The binder covered a largely helical patch on a Streptomyces restriction endonuclease. One stretch of this surface offered a tyrosine, exposed glycine backbone, a proline and a valine, while a neighboring helix presented tryptophan, arginine and histidine.

Target sequence: MDDRAFELALRDLLVRDGWRADHVGRNGDQAADVIAEHPRFGRLVVQAKHTRVGAKVGSQVMYQVKGTAGPVHDADAAVVVTNGGFTRDAVAWGRRHDIGWMDRARLDAWADSGEPLHQLLGLTGPGRRRLPGLLAAPPRLRPSDEGAPGVR

Starting minibinder, 87 residues: SEERAELEREMLEDFRKNIQEFWQEFQAVLFNPSDDSPFGRQIRRLRERLGGSTEEEVMDRFHEGLSHREIKRLYVDFHADRRARRQ

This is the structural model for those sequences.
Amino acid sequence: MDDRAFELALRDLLVRDGWRADHVGRNGDQAADVIAEHPRFGRLVVQAKHTRVGAKVGSQVMYQVKGTAGPVHDADAAVVVTNGGFTRDAVAWGRRHDIGWMDRARLDAWADSGEPLHQLLGLTGPGRRRLPGLLAAPPRLRPSDEGAPGVR
Amino acid sequence: SEERAELEREMLEDFRKNIQEFWQEFQAVLFNPSDDSPFGRQIRRLRERLGGSTEEEVMDRFHEGLSHREIKRLYVDFHADRRARRQ
């Protein structure tokens, strides 16, 4: 499977999950390969990393995705997906900065289970607040930074 | 103004085609601040405010400390710097 086929497969999985997803990775330098819209969860940016066997995605990818998904693509959420693995530092950094991650095992589970990506990543949507403790939500992706009231 | 907003939108569209170039140059200046251009001086001042000793710490502070608006301003300033250097 080549990089484009990998990216298209991710798009198709998002469509299965109810997203309107577009493959945009042809330009190569946008730090986004699929951009998806959901009426409840907003805009999601997916960065695909189709790697050789044994390769691991490092923190540099997370830095770039964080700095582009919101500011450039107006995303409410971002995820890095690989057919390989991530370094421990990349996962830890991404978690601290609300960048989702899907390694080979999580990708296979996502493809096989029918559970939608927004549930696996715990997305809550743009600007929506949940009551703490009753509906214990995972850490939120960054809302608008223009002074909108938010729960952190 | 509407004219400024349109220029910013055009610059962001051009930047989307060169995101990797931005991050390569930004990180180079951020960690080895020898660039004396207006953009380089801006990044040097930013580096001094952020602090941190490792790449990871600096990136933590950068992404925790800057808003989307501030990051967009960096992209606009980078584009402007590139255009000025071509003159």
């Amino acid at each position: 499977m080549d990089d484009r086929a990998f990216e298209l497969a991710l798009r198709d999985l998002l469509v299965r999950d109810g997203w309107r997803a577009d493959h945009v990775g042809r330009n190569g330098d946008q730090a986004a390969d699929v951009i998806a819209e959901h009426p409840r969860f907003g805009r999601l940016v997916v960065q695909a990393k189709h790697t050789r066997v044994g390769a691991k995605v490092g923190s540099q990818v997370m830095y770039q995705v964080k700095g582009t998904a919101g500011p450039v693509h107006d995303a409410d959420a971002a995820v890095v997906v690989t057919n390989g693995g991530f370094t421990r530092d990349a996962v830890a950094w991404g978690r601290r900065h609300d960048i989702g991650w899907m390694d080979r095992a999580r990708l296979d589970a996502w493809a096989d289970s029918g559970e939608p990506l927004h549930q696996l990543l715990g997305l809550t949507g743009p600007g929506r607040r949940r009551l703490p403790g009753l509906l214990a939500a995972p850490p939120r992706l960054r809302p608008s930074d223009e002074g909108a009231p938010g729960v952190r | 103004s509407e004219e400024r907003a349109e220029l910013e939108r055009e610059m962001l569209e051009d930047f989307r085609k060169n995101i990797q170039e931005f991050w390569q140059e930004f990180q180079a200046v951020l960690f080895n601040p020898s660039d004396d251009s207006p953009f380089g001086r801006q990044i040097r001042r930013l580096r001094e405010r952020l602090g941190g000793s490792t790449e990871e710490e600096v990136m933590d502070r950068f992404h925790e400390g800057l808003s989307h608006r501030e990051i967009k301003r960096l992209y606009v300033d980078f584009h402007a710097d590139r255009r000025a250097r071509r003159q």

All structures and binding changes here were computed by a model, and none was measured. Each variant was made from the best design so far, called the parent, and compared with it.

## Variant 1: positions 63 and 75

Swapping His63 to Leu and Tyr75 to Met was predicted to destabilize the complex greatly. Both new side chains still touched the target, but the hydrogen bonds to its backbone at Tyr63 and Gly67 were gone and the binder shifted. Either swap could have been responsible.

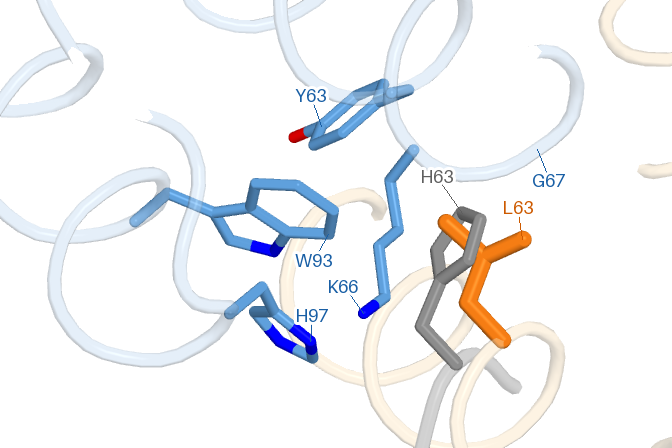
His63 (gray) to Leu (orange), with target Tyr63, Lys66 and Trp93 in blue. Here and below, any dashes link polar atoms that lie close in one sampled model; the description keeps to bonds found in a majority of the models.

## Variant 2: positions 56 and 75

Glu56 to Met with Tyr75 to Thr came out far behind in the prediction. In the parent, Glu56 formed a salt bridge with target Arg96, and Tyr75 hydrogen-bonded to target Gly67. The variant could not be placed reliably, leaving its contacts unknown.

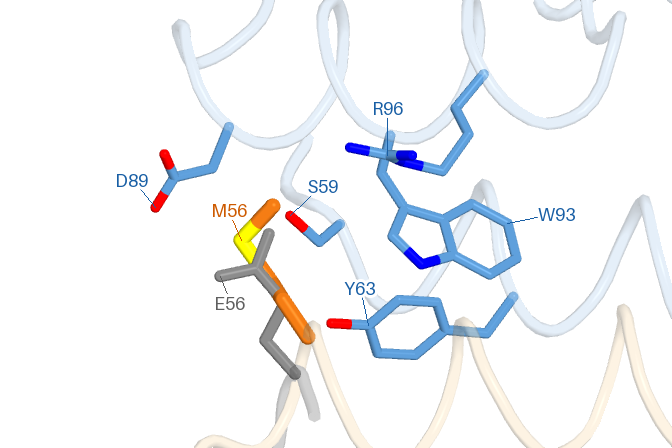
Glu56 to Met, with target Asp89, Trp93 and Arg96.

## Variant 3: positions 23 and 60

The predicted effect of Trp23 to Asn and Asp60 to Thr was strongly negative. Trp23 had covered target Gln64 and Gly67, while Asp60 had hydrogen-bonded to target Trp93 and His97 and paired with Arg96. No dependable binding arrangement emerged, plausibly because a broad ring and a well-connected charge disappeared together.

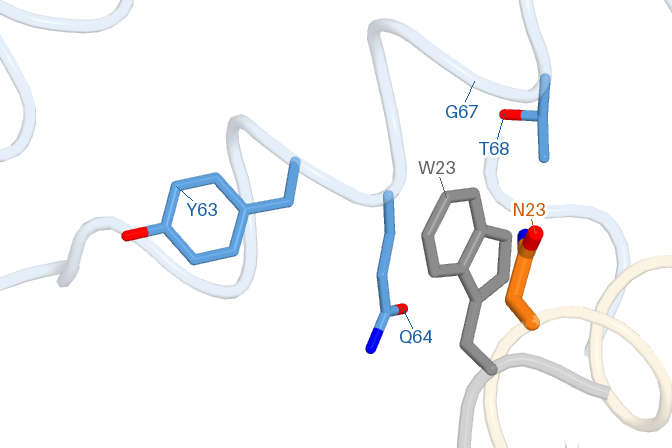
Trp23 to Asn, overlaid on the parent's pose, with target Gln64 and Gly67.

## Variant 4: positions 19 and 69

Ile19 to Leu plus Arg69 to Ile fell far behind in the prediction. Position 19 left target Gln30 and Ala31 for Val72, and position 69, previously without a steady partner, met target Leu131. New contacts with target Leu134 and Leu135 suggested a drift toward another hydrophobic patch.

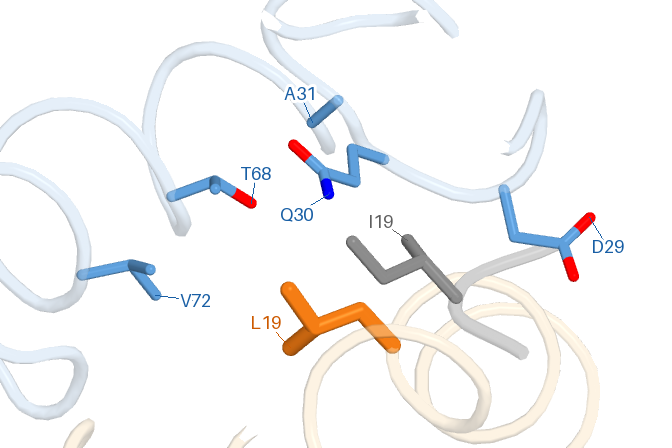
Ile19 to Leu, with target Gln30, Ala31 and Val72.

## Variant 5: position 63

His63 to Phe was predicted to stabilize the complex and was carried forward. The binder shifted and gave up a hydrogen bond to the backbone of target Tyr63, but the new ring lay against that residue and Gly67 as well as Lys66 and Trp93. Nonpolar packing apparently mattered more here than the bond.

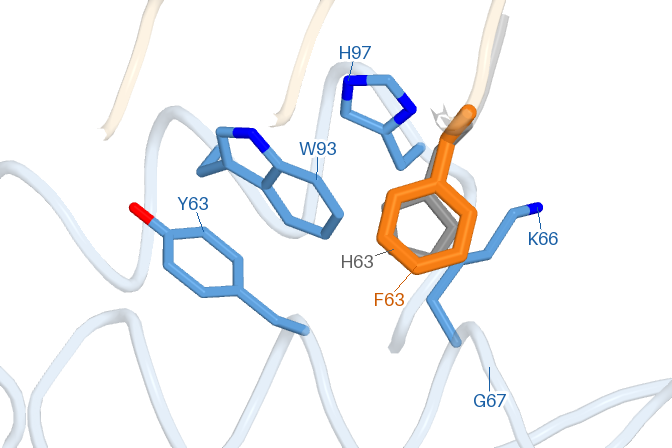
His63 to Phe, with target Tyr63, Lys66, Gly67 and Trp93.

## Variant 6: position 63

Phe63 to Gln had a large negative predicted effect, and the binder's placement became uncertain. A flexible, polar amide probably could not replace the flat ring between target Gly67 and Trp93.

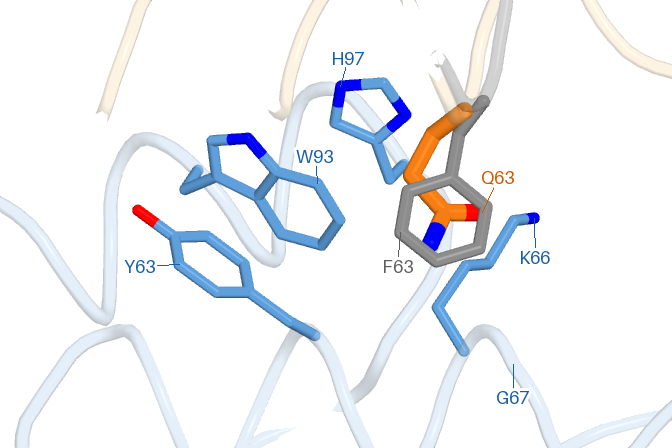
Phe63 to Gln, overlaid on the parent's pose, with target Gly67 and Trp93.

## Variant 7: position 68

His68 to Lys left the prediction about level, so the parent stayed. Lysine kept the packing against target Gly70 and Pro71 and added a salt bridge to Asp74 as the binder shifted. Exposed ion pairs often gain little over contact with water, which may have applied here.

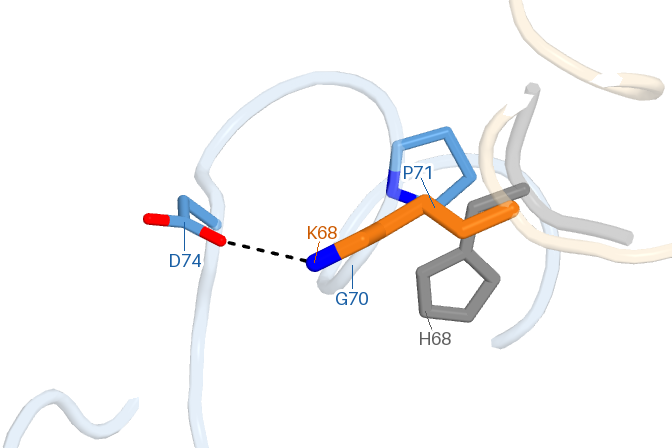
His68 to Lys, with target Gly70, Pro71 and Asp74.

## Variant 8: positions 19, 55 and 71

Together, Ile19 to Val, Glu55 to Asp and Ile71 to Glu were predicted to destabilize the complex severely. The shorter Asp55 lost the hydrogen bond to target Gln60, and position 71, now charged, left the nonpolar ring of target Pro71. The binder adopted a different pose, with Val19 against target Val72 and Leu135 and Glu71 against target Leu134.

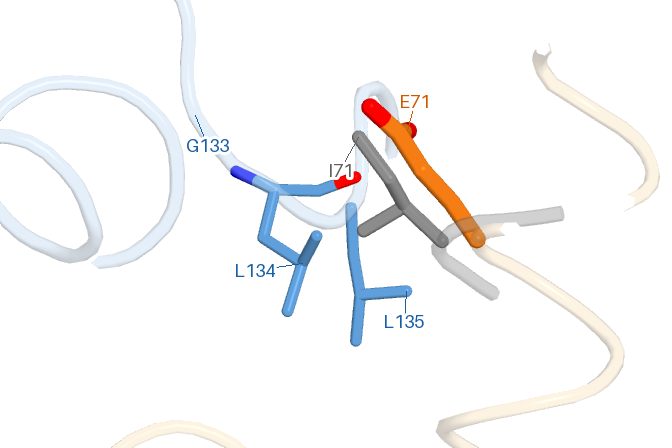
Ile71 to Glu, with the parent overlaid on the new pose near target Leu134 and Leu135.

## Variant 9: positions 20, 27 and 75

Gln20 to Gly, Gln27 to Leu and Tyr75 to Trp came out ahead in the prediction, and all three entered the parent. Gly20 gave up contact with target Gln30, Leu27 only grazed the target, and Trp75 preserved the hydrogen bond to target Gly67. As the binder shifted, its Trp23 gained packing against target Tyr63. No single swap could be credited.

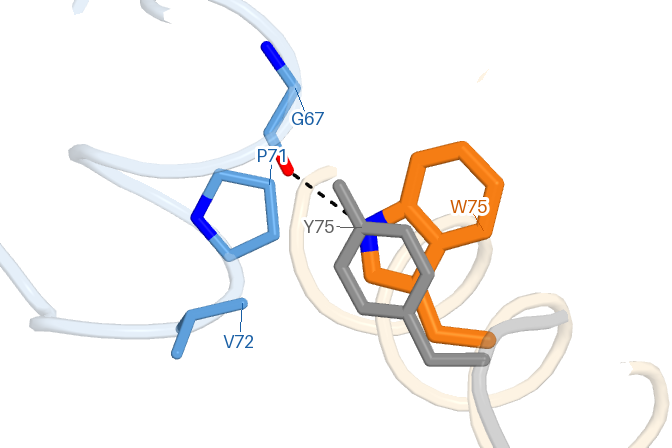
Tyr75 to Trp, with the parent overlaid on the new pose near target Gly67, Pro71 and Val72.

## Variant 10: position 63

The predicted effect of Phe63 to Ser was negative. Serine hydrogen-bonded to target His97 but lost the packing against Tyr63 and Gly67, and in the shifted pose binder Glu55 lost its contacts too. The small polar group seemed a poor substitute for the ring.

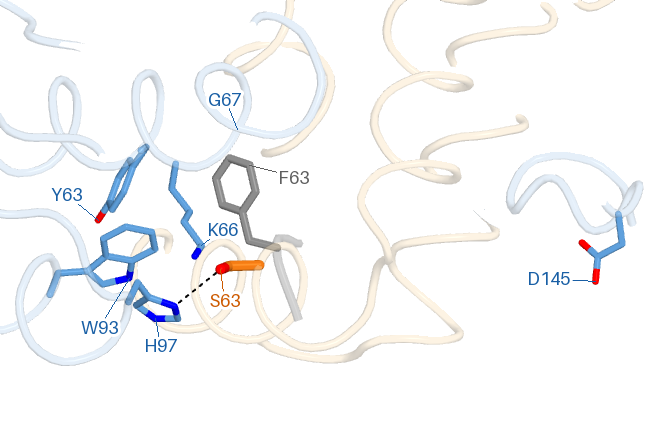
Phe63 to Ser, with target Lys66, Trp93 and His97.

## Variant 11: positions 19 and 75

Ile19 to Pro with Trp75 to Tyr had a positive predicted effect, and this variant became the parent. Pro19 rested on target Ala31, which isoleucine had only brushed. The restored Tyr75 kept the bond to target Gly67 and added packing against Pro71 and Val72, while binder Leu12 also reached that valine. Closer nonpolar contact from either swap may have helped.

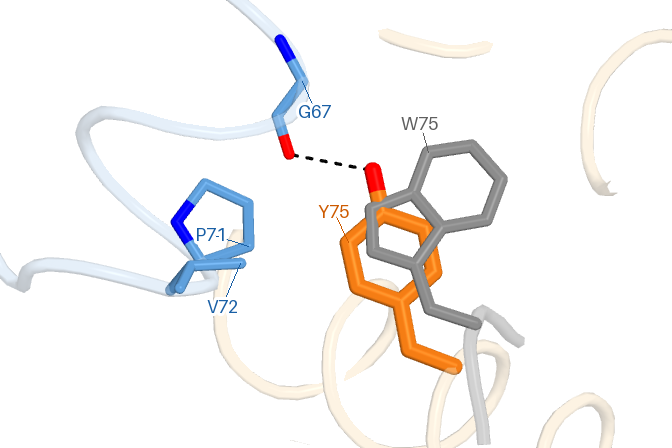
Trp75 to Tyr, with target Gly67, Pro71 and Val72.

## Variant 12: positions 23 and 75

Trp23 to Pro and Tyr75 to Phe came out behind in the prediction. Proline touched target Gln64 and Thr68 but no longer covered Tyr63 or Gly67. Phe75, lacking a hydroxyl, could not hydrogen-bond to target Gly67 and also left Pro71. The binder shifted, and either swap may have contributed.

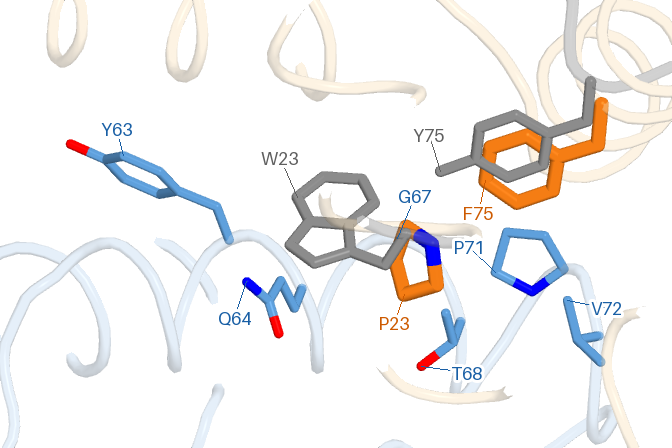
Trp23 to Pro and Tyr75 to Phe, with target Tyr63, Gln64, Gly67 and Val72.

## Variant 13: position 68

His68 to Asn made no appreciable difference to the prediction and was not kept. Asparagine lay against target Gly70 and Pro71 as histidine had, suggesting that this contact needed no ring.

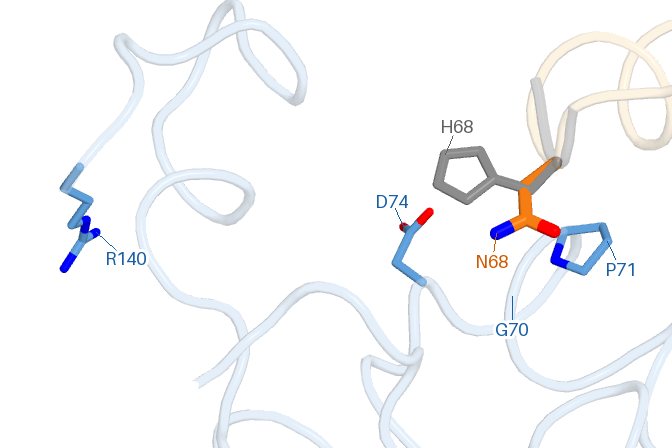
His68 to Asn, with target Gly70 and Pro71.

## Variant 14: positions 19, 63 and 75

Combining Pro19 to Leu, Phe63 to Tyr and Tyr75 to His was predicted to destabilize the complex greatly. Leu19 moved from target Ala31 to Val72, and His75 lost the bond to target Gly67 along with nearly all its packing. The binder's new Tyr63 hydrogen-bonded to the target backbone at Tyr63 and Gly67, but these bonds did not rescue the combination.

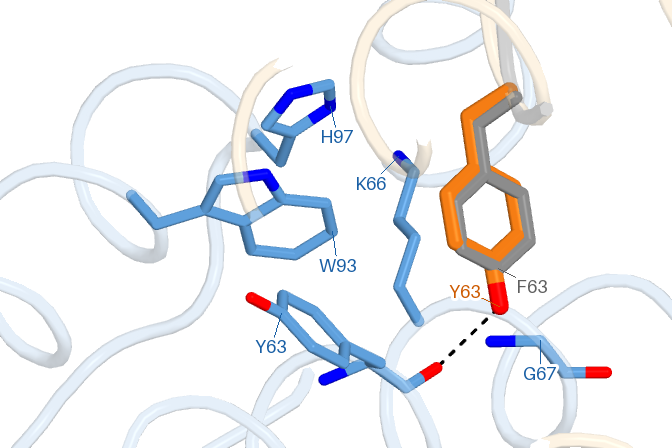
Phe63 to Tyr, with the parent overlaid on the new pose near target Tyr63, Gly67 and Trp93.

## Variant 15: positions 55 and 72

With Glu55 to His and Lys72 to Gln, the prediction was essentially unchanged, and the parent stood. His55 lost the hydrogen bond to target Gln60 and the packing against Tyr63, while Gln72 gained a bond to the backbone of target Pro71. The changes may have cancelled, or both may have been minor.

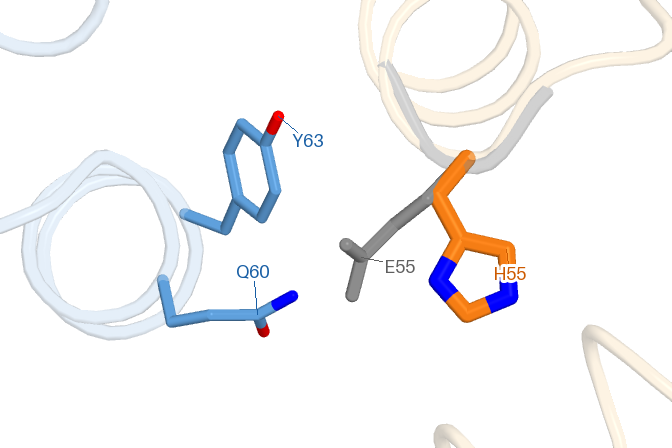
Glu55 to His, with target Gln60 and Tyr63.

## Variant 16: position 59

Met59 to Trp came out about even in the prediction and was not carried forward. Both side chains contacted target Tyr63 and Trp93. The binder shifted, apparently accommodating the larger hydrophobic group without net benefit.

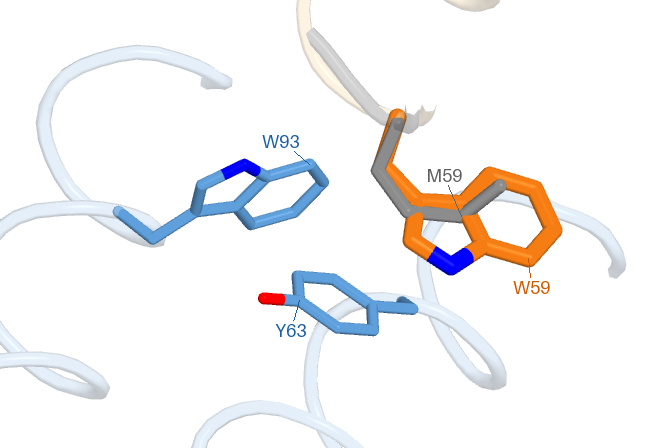
Met59 to Trp, with target Tyr63 and Trp93.

## Variant 17: positions 23 and 68

The predicted effect of Trp23 to Ile with His68 to Ser was roughly neutral, leaving the parent in place. Ser68 still touched target Gly70 and Pro71. Ile23 retained only target Gln64, but binder Gln24 reached that residue too and Leu27 met target Tyr63 and Gln64, perhaps compensating for the missing ring.

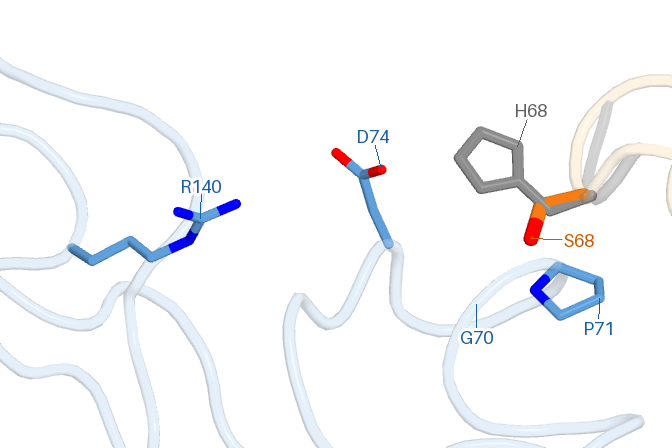
His68 to Ser, with target Gly70 and Pro71.

## Variant 18: positions 16, 75 and 78

Arg16 to Leu, Tyr75 to Phe and Phe78 to His fell behind in the prediction. Leu16 gained packing against target Val72, but in the shifted pose neither Phe75 nor His78 held a lasting contact. Losing the bond to target Gly67 was again a plausible cause, though not an isolated one.

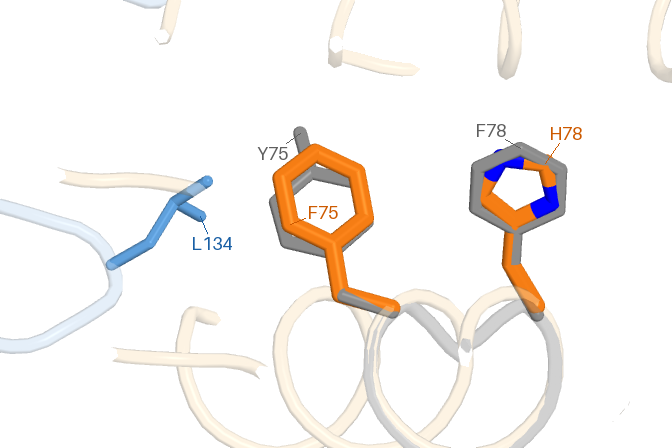
Tyr75 to Phe and Phe78 to His, with the parent overlaid on the new pose near target Leu134.

## Variant 19: positions 56 and 59

Glu56 to Ile and Met59 to Gln had a strongly negative predicted effect. Both positions lost contact with target Trp93, and the salt bridge from position 56 to target Arg96 disappeared. Binder Glu55 and Asp60 also lost hydrogen bonds to target Gln60 and His97, respectively, suggesting disruption along the helix.

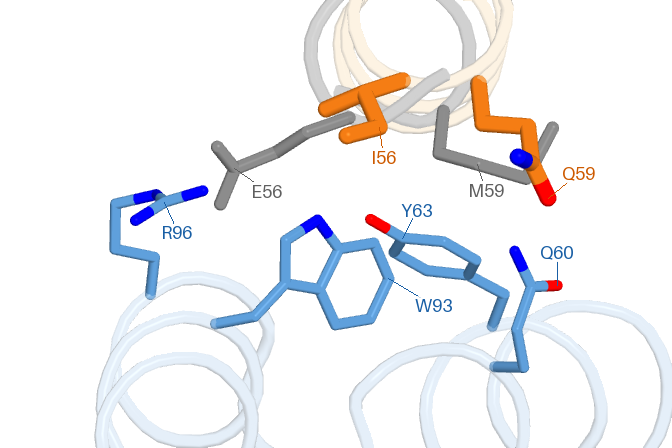
Glu56 to Ile and Met59 to Gln, with target Tyr63, Trp93 and Arg96.

## The resulting design

Variant 11 was the best overall and came out far ahead of the start in the prediction, with a confidently modelled interface. It carried Ile19 to Pro, Gln20 to Gly, Gln27 to Leu and His63 to Phe.

Final sequence: SEERAELEREMLEDFRKNPGEFWQEFLAVLFNPSDDSPFGRQIRRLRERLGGSTEEEVMDRFFEGLSHREIKRLYVDFHADRRARRQ

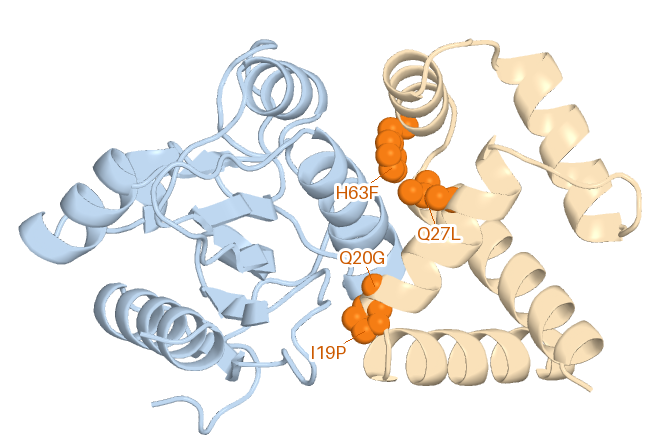
The final complex, with the target pale blue, the binder pale orange and side chains that differ from the start as orange spheres.

The predictions favored a nonpolar aromatic ring at binder position 63, against target Lys66, Gly67 and Trp93. Phenylalanine there was the only gain traced to one swap, and it outranked histidine, serine and glutamine. On the same helix, the favored designs kept acidic Glu56 and Asp60 facing target Arg96, and a hydrophobic residue at 59, where methionine and tryptophan served about equally.

At binder position 75, the predictions favored tyrosine or tryptophan, large rings able to donate a hydrogen bond to the backbone of target Gly67. Every other residue tried there came out behind, although always alongside other swaps. Binder Leu12, Phe15, Pro19, Trp23 and Ile71 supplied the surrounding nonpolar packing, while position 68 tolerated several polar side chains.

The combined swaps argued more tentatively against removing the acids at binder positions 56 and 60, putting asparagine or proline at 23, or charging 71. Variants that strayed toward target Leu131, Leu134 or Leu135 fared poorly, and an added hydrogen bond or salt bridge was no guarantee of better predicted binding.